Target, a fluoroacetyl-CoA-specific thioesterase-like domain-containing protein from Eubacteriales: MLETGIRGEAKEVVSESNSAQAMKSGELKVYATPSMIALMEQAAYKSVAAELEEGKGTVGTLMNVSHISATPLGMEVTAKSELVEIDRKRLVFKVEAFDERGRIGEGTHERFMIDNEKFQEKANNK

Starting design, a 69-residue minibinder: SDIERMERWYDEENGMSYIDIVFRSGRVVQYAEPAEESEEETLEEAVARAVENLPEYADEIRRQFLGES

Predicted structure:
């Protein structure tokens, strides 16, 4: 059963490997914006996985977020999601990210429900 | 009623049958079943799950999808 209000969470520690420098999204050793986005996606897609039938999943279709505070190496980051809209196969999540000092990002994320095998097959045959 | 609309729909691409219950509050609950050979059996299973989880709306749900009073 899929229901609005389902929440997800994902965490990681900022390291050189998820830094802007390593991700090639900036020159500084701070948490990368694309790394925050990936963690937000992880929170969202995992939050609904158990509610989908076997072999079904979701794919990301939109990420509209702000990254409003820098996080240094060694700090923990937490991404949080809430499913706020279900429109047939279209899922809308509110997403946030926090470091040890407060909120560092927020916005909306959309995913689309798919059959994993069929979607992968279509992508491979593009 | 707290319910704005209820809809049954099929996703042929993914082989799924759905019941969506949309509340006036903006709350949405979606029940999914694999599409079965018997459409009637699939609907009855989805309705049974919906009623189990939303017992206060049981009569409304049954009336909408099964024609029960």
């Amino acid at each position: 059963m899929l229901e609005t209000g389902i929440r997800g969470e994902a965490k990681e520690v900022v390291s050189e490997s998820n830094s802007a420098q390593a991700m090639k999204s900036g020159e500084l050793k701070v948490y990368a914006t694309p790394s925050m986005i990936a963690l937000m996606e992880q929170a969202a897609y995992k939050s609904v996985a158990a509610e989908l039938e076997e072999g079904k999943g979701t794919v990301g279709t939109l990420m509209n977020v702000s990254h409003i505070s820098a996080t240094p190496l060694g700090m923990e980051v937490t991404a949080k999601s809430e499913l706020v809209e279900i429109d047939r196969k279209r899922l809308v999540f509110k997403v946030e990210a926090f470091d040890e000092r407060g909120r560092i990002g927020e916005g909306t994320h959309e995913r689309f429900m798919i059959d994993n095998e069929k979607f992968q097959e279509k992508a491979n045959n593009k | 009623s707290d319910i704005e609309r209820m809809e049954r729909w099929y996703d042929e691409e993914n082989g799924m049958s759905y019941i969506d219950i949309v509340f006036r509050s903006g709350r949405v609950v979606q029940y999914a079943e694999p599409a079965e050979e018997s459409e009637e059996e699939t609907l009855e299973e989805a309705v049974a799950r919906a009623v189990e989880n939303l017992p206060e709306y049981a009569d409304e749900i049954r009336r909408q999808f099964l024609g029960e009073s």

The binder's third strand pairs with the target's N-terminal stretch, M1 to T4, and reaches target I86. Its first strand and the following loop face the target's basic R88, K89, K118 and K122, while that loop and the second strand cover target E53, K56 and M113 to D115. All structures and outcomes here come from computational prediction and have not been tested experimentally. Every swap is made in the binder, on the best design so far, called the current lead.

## Round 1: positions 14 and 31

Does N14→Q/Y31→W affect how the starting design binds the target?

Prediction: It seems to; modelled binding improves, and both swaps carry forward. In the binder's loop, the longer Q14 keeps the backbone hydrogen bond to target K56 and the contact with I114, but gives up D115. On the third strand, W31 rests against target M1 as the tyrosine did, and binder A32 gains a contact with target E53. The larger ring may cover the methionine better, though neither swap is tested alone.

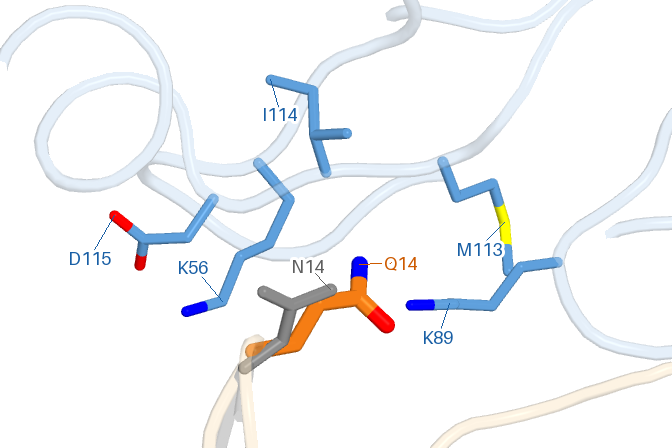
N14→Q near target K56, K89, M113, I114 and D115, with the old side chain gray, the new one orange and target residues blue. Dashes in these pictures mark polar contacts in a single prediction; the discussion ignores those that don't recur across predictions.

## Round 2: positions 12 and 29

Is it correct to say that E12→Y/V29→F outperforms the current lead?

Prediction: No; it is expected to do far worse, and no reliable binding pose emerges. In the lead, loop residue E12 only grazes target K118, while V29 on the third strand sits against target M1 and E3. A phenyl ring may be too bulky beside the paired backbones, but the tyrosine could also contribute.

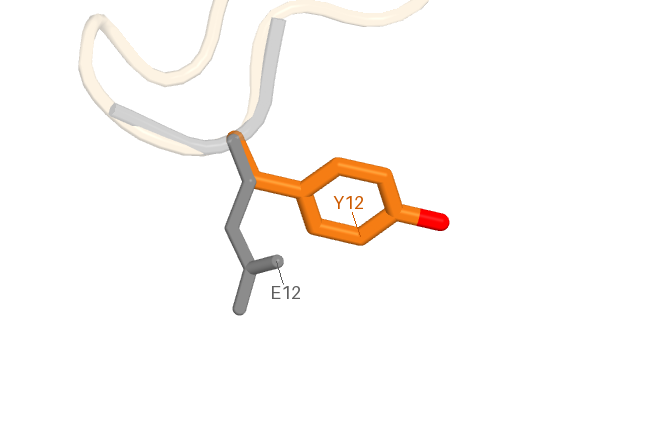
E12→Y, overlaid on the lead's pose, with no target residue near enough to draw.

## Round 3: positions 13 and 53

Does E13→K/N53→Y push affinity up or down?

Prediction: Down, as modelled. Binder K13 keeps the loop's backbone hydrogen bond to target K118 but loses the salt bridges to K89 and K122. On the binder's helix, Y53 retains target M1 and adds packing and a hydrogen bond with E3. Elsewhere, contacts with target I114, I86 and E53 disappear. Placing a positive charge among lysines plausibly costs more than the tyrosine gains.

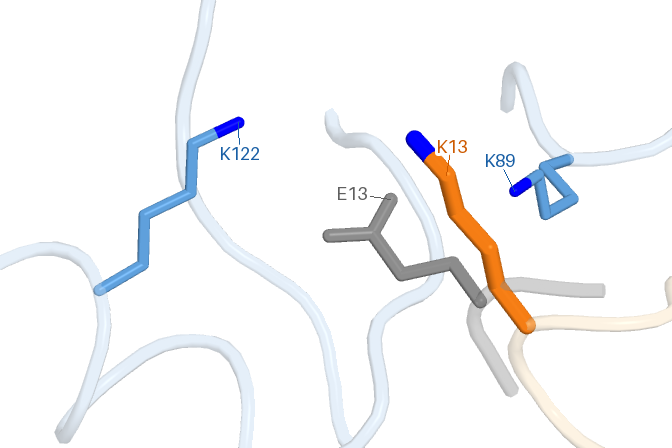
E13→K beside target K89 and K122.

## Round 4: positions 16 and 18

Can you tell me whether M16→A/Y18→L changes binding?

Prediction: It appears to; computed binding weakens sharply, and the binder cannot be placed with confidence. On the lead's second strand, M16 lies against target E53 and K56, and Y18 against target M113. Both replacements are smaller, so they probably leave this surface poorly covered.

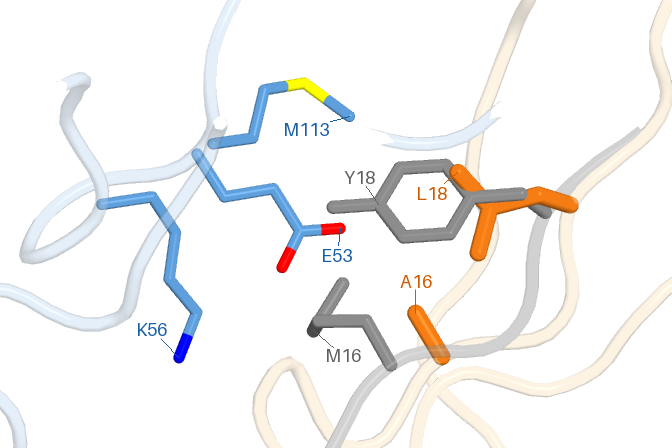
M16→A/Y18→L with target E53, K56 and M113.

## Round 5: positions 11 and 32

Is it fair to say that D11→L/A32→Y beats the current lead?

Prediction: No; it falls far behind, without a dependable pose. The lead's D11, on the first strand, packs against target K89 and forms a salt bridge that leucine cannot make. Its A32, on the third strand, touches target E53, where a tyrosine may not fit. Either change could account for the drop.

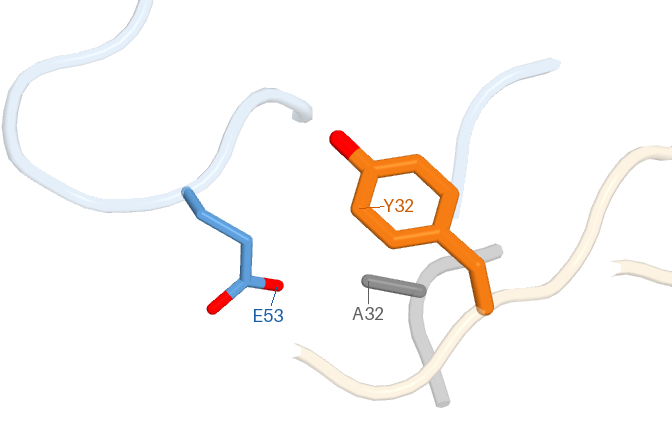
A32→Y, overlaid on the lead's pose, beside target E53.

## Round 6: positions 9 and 14

In your opinion, which way does W9→V/Q14→E move affinity?

Prediction: Expected affinity goes far down, and the docking becomes uncertain. W9 on the lead's first strand lies against target R88 and K89. A broad aromatic ring suits those long, positively charged side chains, and valine offers much less surface. The other swap puts a charge where binder Q14 touches the nonpolar target I114, which may add to the loss.

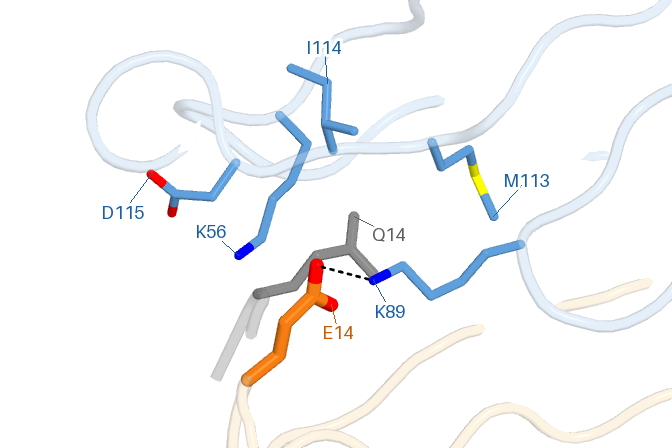
Q14→E among target K56, K89, M113, I114 and D115.

## Round 7: positions 13 and 27

Does E13→W/R27→Q make a difference to binding?

Prediction: It seems to; modelled binding is much weaker, with no trustworthy arrangement of the complex. In the lead, loop residue E13 pairs with target K89 and K122, and third-strand R27 pairs with target E3. Neutral replacements cannot form these salt bridges, suggesting that charge pairing at one or both positions helps locate the binder.

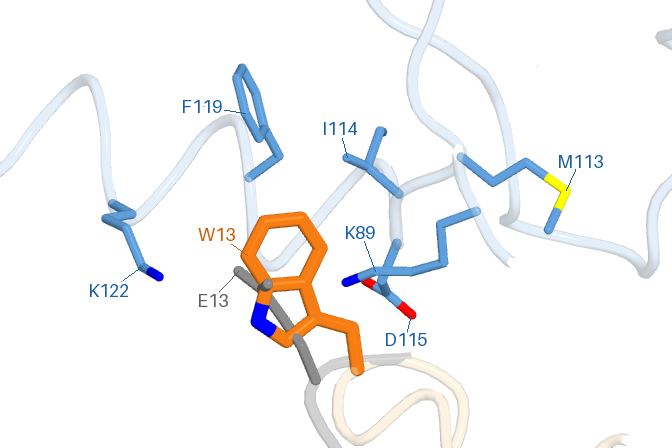
E13→W, overlaid on the lead's pose, with target residues including K89, F119 and K122.

## Round 8: position 26

Would it be accurate to say that G26→Y outperforms the current lead?

Prediction: No; it underperforms by a wide margin and has no reliable pose. Binder G26, on the third strand, only brushes target T4, so the contacts do not explain the result. Glycine allows backbone angles that other residues resist, and the binder's sheet may need that freedom here.

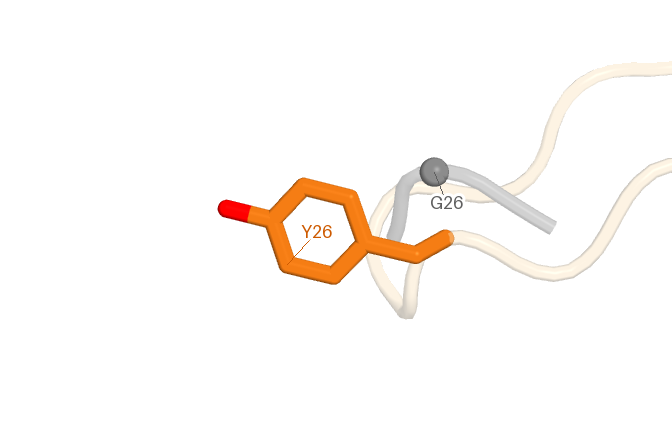
G26→Y, overlaid on the lead's pose, with no target residue in drawing range.

## Round 9: position 30

Does Q30→D raise or lower affinity?

Prediction: It lowers predicted affinity greatly, leaving the binder's placement in doubt. On the lead's third strand, Q30 pairs its backbone with target L2, touches I86 and hydrogen-bonds to the backbone of R88. Aspartate is shorter and charged, and its side chain lacks glutamine's hydrogen bond donor, so it probably cannot fill the same role.

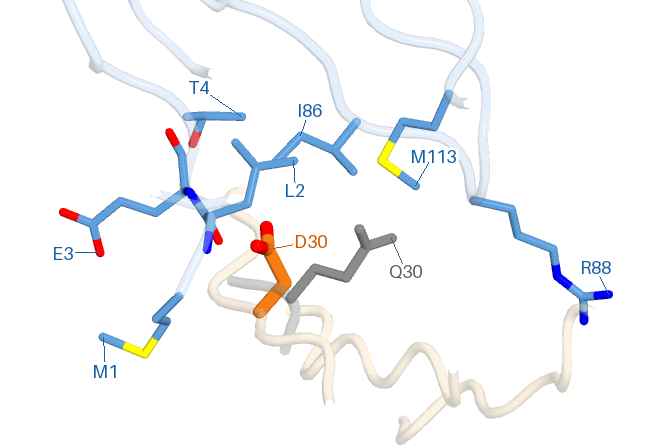
Q30→D, overlaid on the lead's pose, with target M1 to T4, I86, R88 and M113.

## Round 10: positions 13 and 14

Can you tell me whether E13→A/Q14→R affects binding?

Prediction: It seems to; computed binding weakens greatly, and no convincing pose remains. Alanine cannot make the salt bridges from binder E13 to target K89 and K122. Arginine brings a positive charge to the spot where Q14 meets target K56 and I114. Together they make the loop more positive, a likely mismatch for this lysine-rich surface.

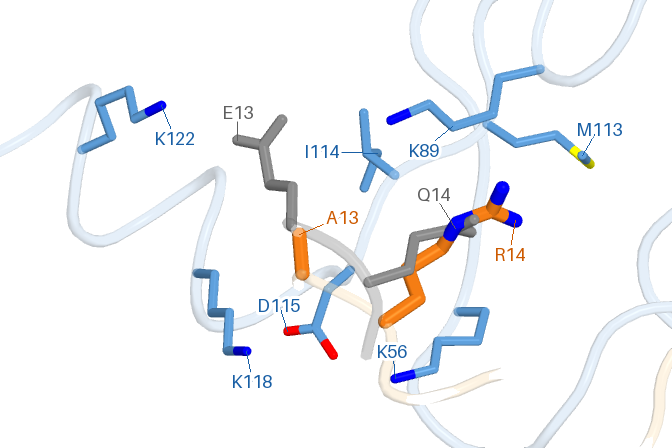
E13→A/Q14→R with target residues including K56, K89, I114, K118 and K122.

## Round 11: positions 9 and 14

Is it correct that W9→E/Q14→N does better than the current lead?

Prediction: No; it does far worse, and its pose is unreliable. N14 restores the starting loop residue, which contacts target K56, I114 and D115 in that design. Suspicion therefore leans toward the loss of binder W9, although that swap is not isolated. Glutamate complements target R88 and K89 in charge, but may be no substitute for a ring lying against them.

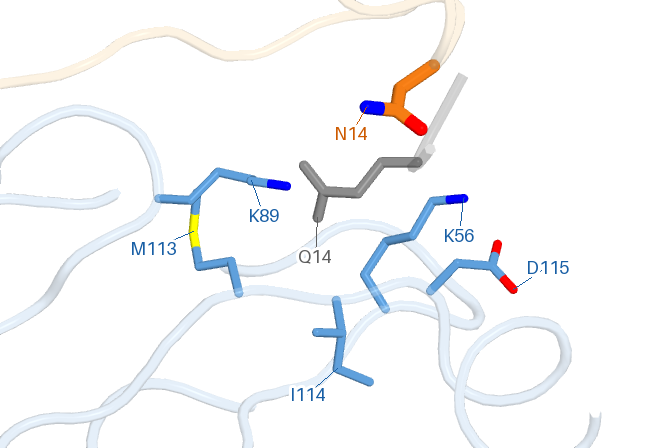
Q14→N, overlaid on the lead's pose, among target K56, K89, M113, I114 and D115.

## Round 12: positions 7 and 29

What is your view on E7→M/V29→A: does affinity go up or down?

Prediction: Modelled affinity goes down. On the first strand, M7 loses the salt bridge to target R88 and finds no lasting contact. On the third, A29 still touches target M1 but no longer reaches E3. Packing from binder Q30 to target I86 and from A32 to E53 also goes. Lost charge pairing and thinner packing may both matter.

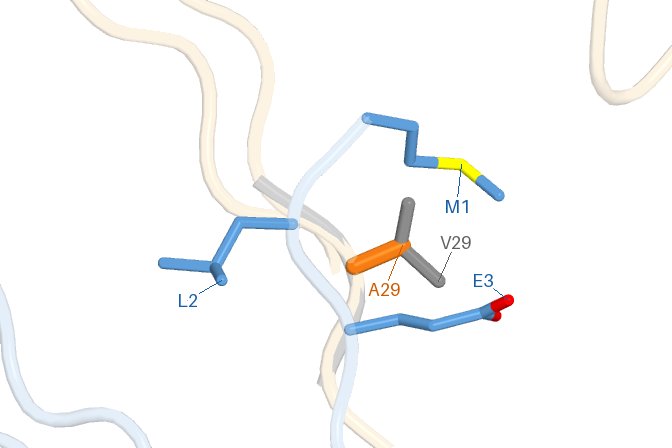
V29→A beside target M1, L2 and E3.

## Round 13: position 14

Does Q14→W alter how the binder holds the target?

Prediction: Apparently so; expected binding is far weaker, with no dependable docking. Binder Q14 makes a backbone hydrogen bond to target K56 and fits against I114. Asparagine and glutamine are both accommodated here, so the large, rigid indole may crowd the loop out of position.

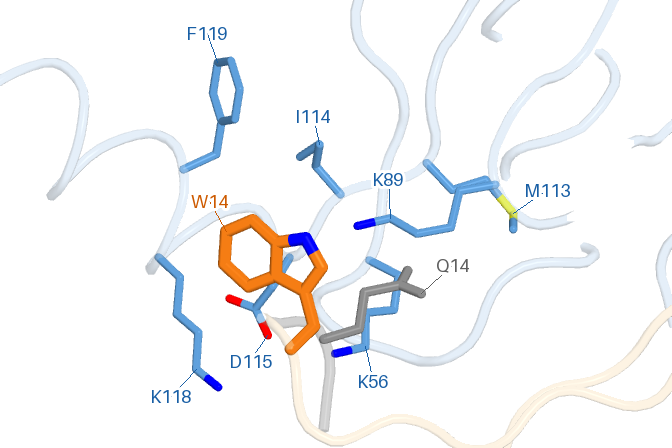
Q14→W with target residues including K56, I114, D115 and F119.

## Round 14: position 53

Is it fair to say that N53→D outperforms the current lead?

Prediction: Yes; it is predicted to bind better and becomes the current lead. On the binder's helix, D53 touches target M1 just as asparagine did, while the Q30 contact with target I86 and the A32 contact with target E53 drop away. These contacts do not explain the gain. One possibility is attraction between the new negative charge and the target chain's nearby amino terminus.

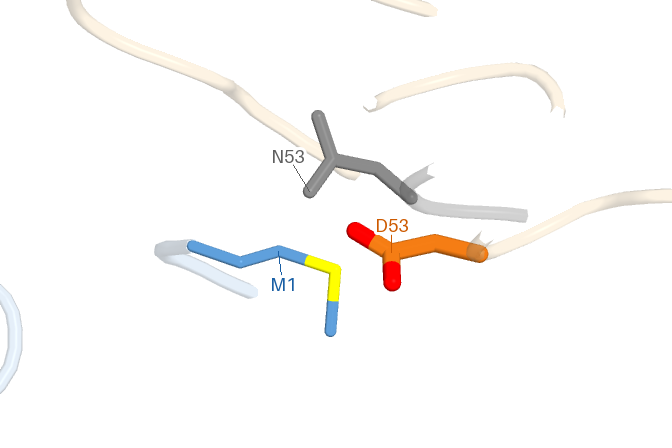
N53→D beside target M1.

## Round 15: position 17

Which way does S17→A push affinity?

Prediction: Computed affinity goes down. This second-strand position has no persistent target contact as either serine or alanine, so the effect looks indirect. Binder E7 loses its salt bridge to target R88, and binder W31 and D53 leave target M1, which binder L54 now touches. Removing the hydroxyl may shift how the binder sits.

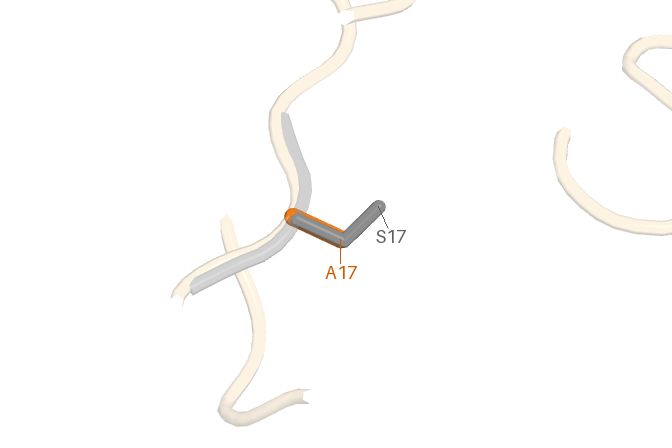
S17→A, with no target residue close enough to show.

## Round 16: positions 27 and 29

Can you tell me whether R27→L/V29→I influences binding?

Prediction: It seems to; modelled binding falls steeply, and the complex has no well-defined pose. Both swaps lie on the third strand. Leucine cannot replace the salt bridge from R27 to target E3, and isoleucine adds bulk where V29 meets target M1 and E3. The lost charge would fit round 7 and crowding would fit round 2, so the cause stays open.

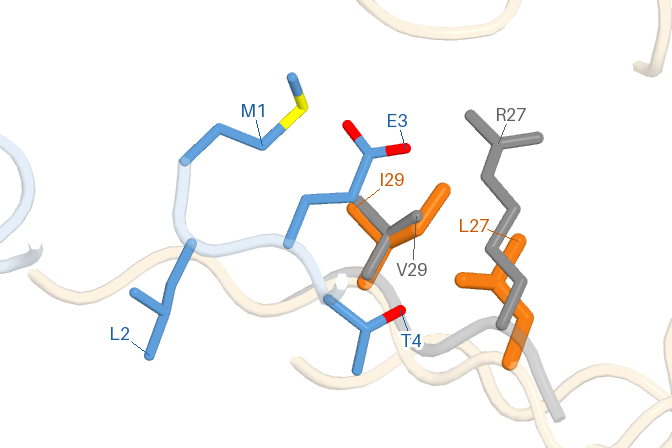
R27→L/V29→I, overlaid on the lead's pose, with target M1, L2, E3 and T4.

## Round 17: positions 17 and 46

Is it correct to say that S17→A/A46→M outperforms the current lead?

Prediction: Yes; predicted binding improves, and both swaps are kept. Neither second-strand position 17 nor helix position 46 makes a stable target contact before or after. Since S17→A alone does worse on the same lead, M46 makes the difference in this background, perhaps through better packing within the binder. Whether it would help without A17 is untested.

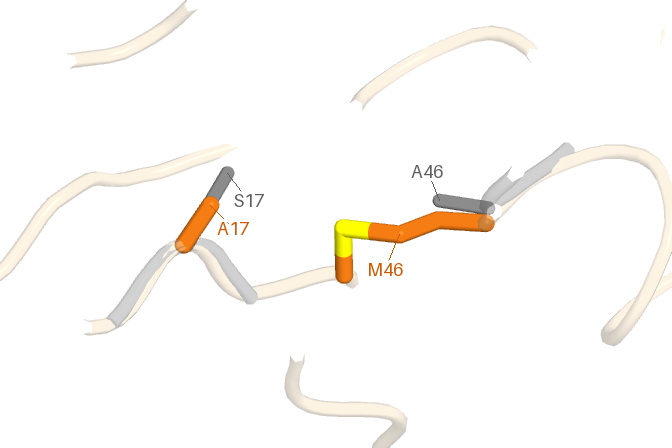
S17→A/A46→M, with no target residue near enough to draw.

## The overall best

The round 17 design is the best overall: SDIERMERWYDEEQGMAYIDIVFRSGRVVQWAEPAEESEEETLEEMVARAVEDLPEYADEIRRQFLGES

It carries N14→Q/S17→A/Y31→W/A46→M/N53→D and is predicted to bind far better than the starting design, with a confidently modelled interface.

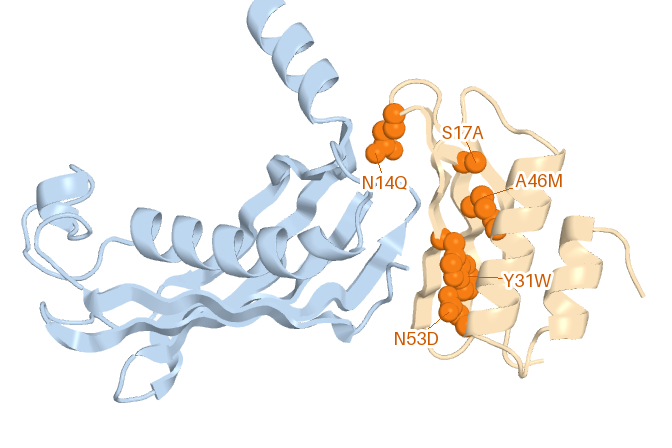
The whole final complex, with the target pale blue, the binder pale orange and side chains that differ from the start as orange spheres.

## What does this target want from a binder?

The predictions favor a strand that pairs with the target's N-terminal backbone, through binder V28 to target T4 and binder Q30 to target L2. Along it, they favor a positive residue at 27 for target E3, compact valines at 28 and 29, and a glutamine at 30 that reaches the backbone of target R88. An aromatic residue at binder position 31 and an aspartate at 53 sit against target M1.

For the target's basic patch, the favored binder has acids at 7, 11 and 13, which in the final model pair with R88, K89 and K122 respectively, plus a broad ring at 9. A neutral amide at 14 meets target I114, while the sizeable binder M16 and Y18 cover target E53, K56 and M113.

The clearest things to avoid, each tested alone, are tyrosine at binder position 26, aspartate at 30 and tryptophan at 14. Paired swaps also argue, less specifically, against removing salt bridges, shrinking positions 9, 16 and 18, or resizing 29. Away from the interface, the predictions favor A17 when M46 accompanies it and disfavor it alone, so supporting positions are best judged in combination.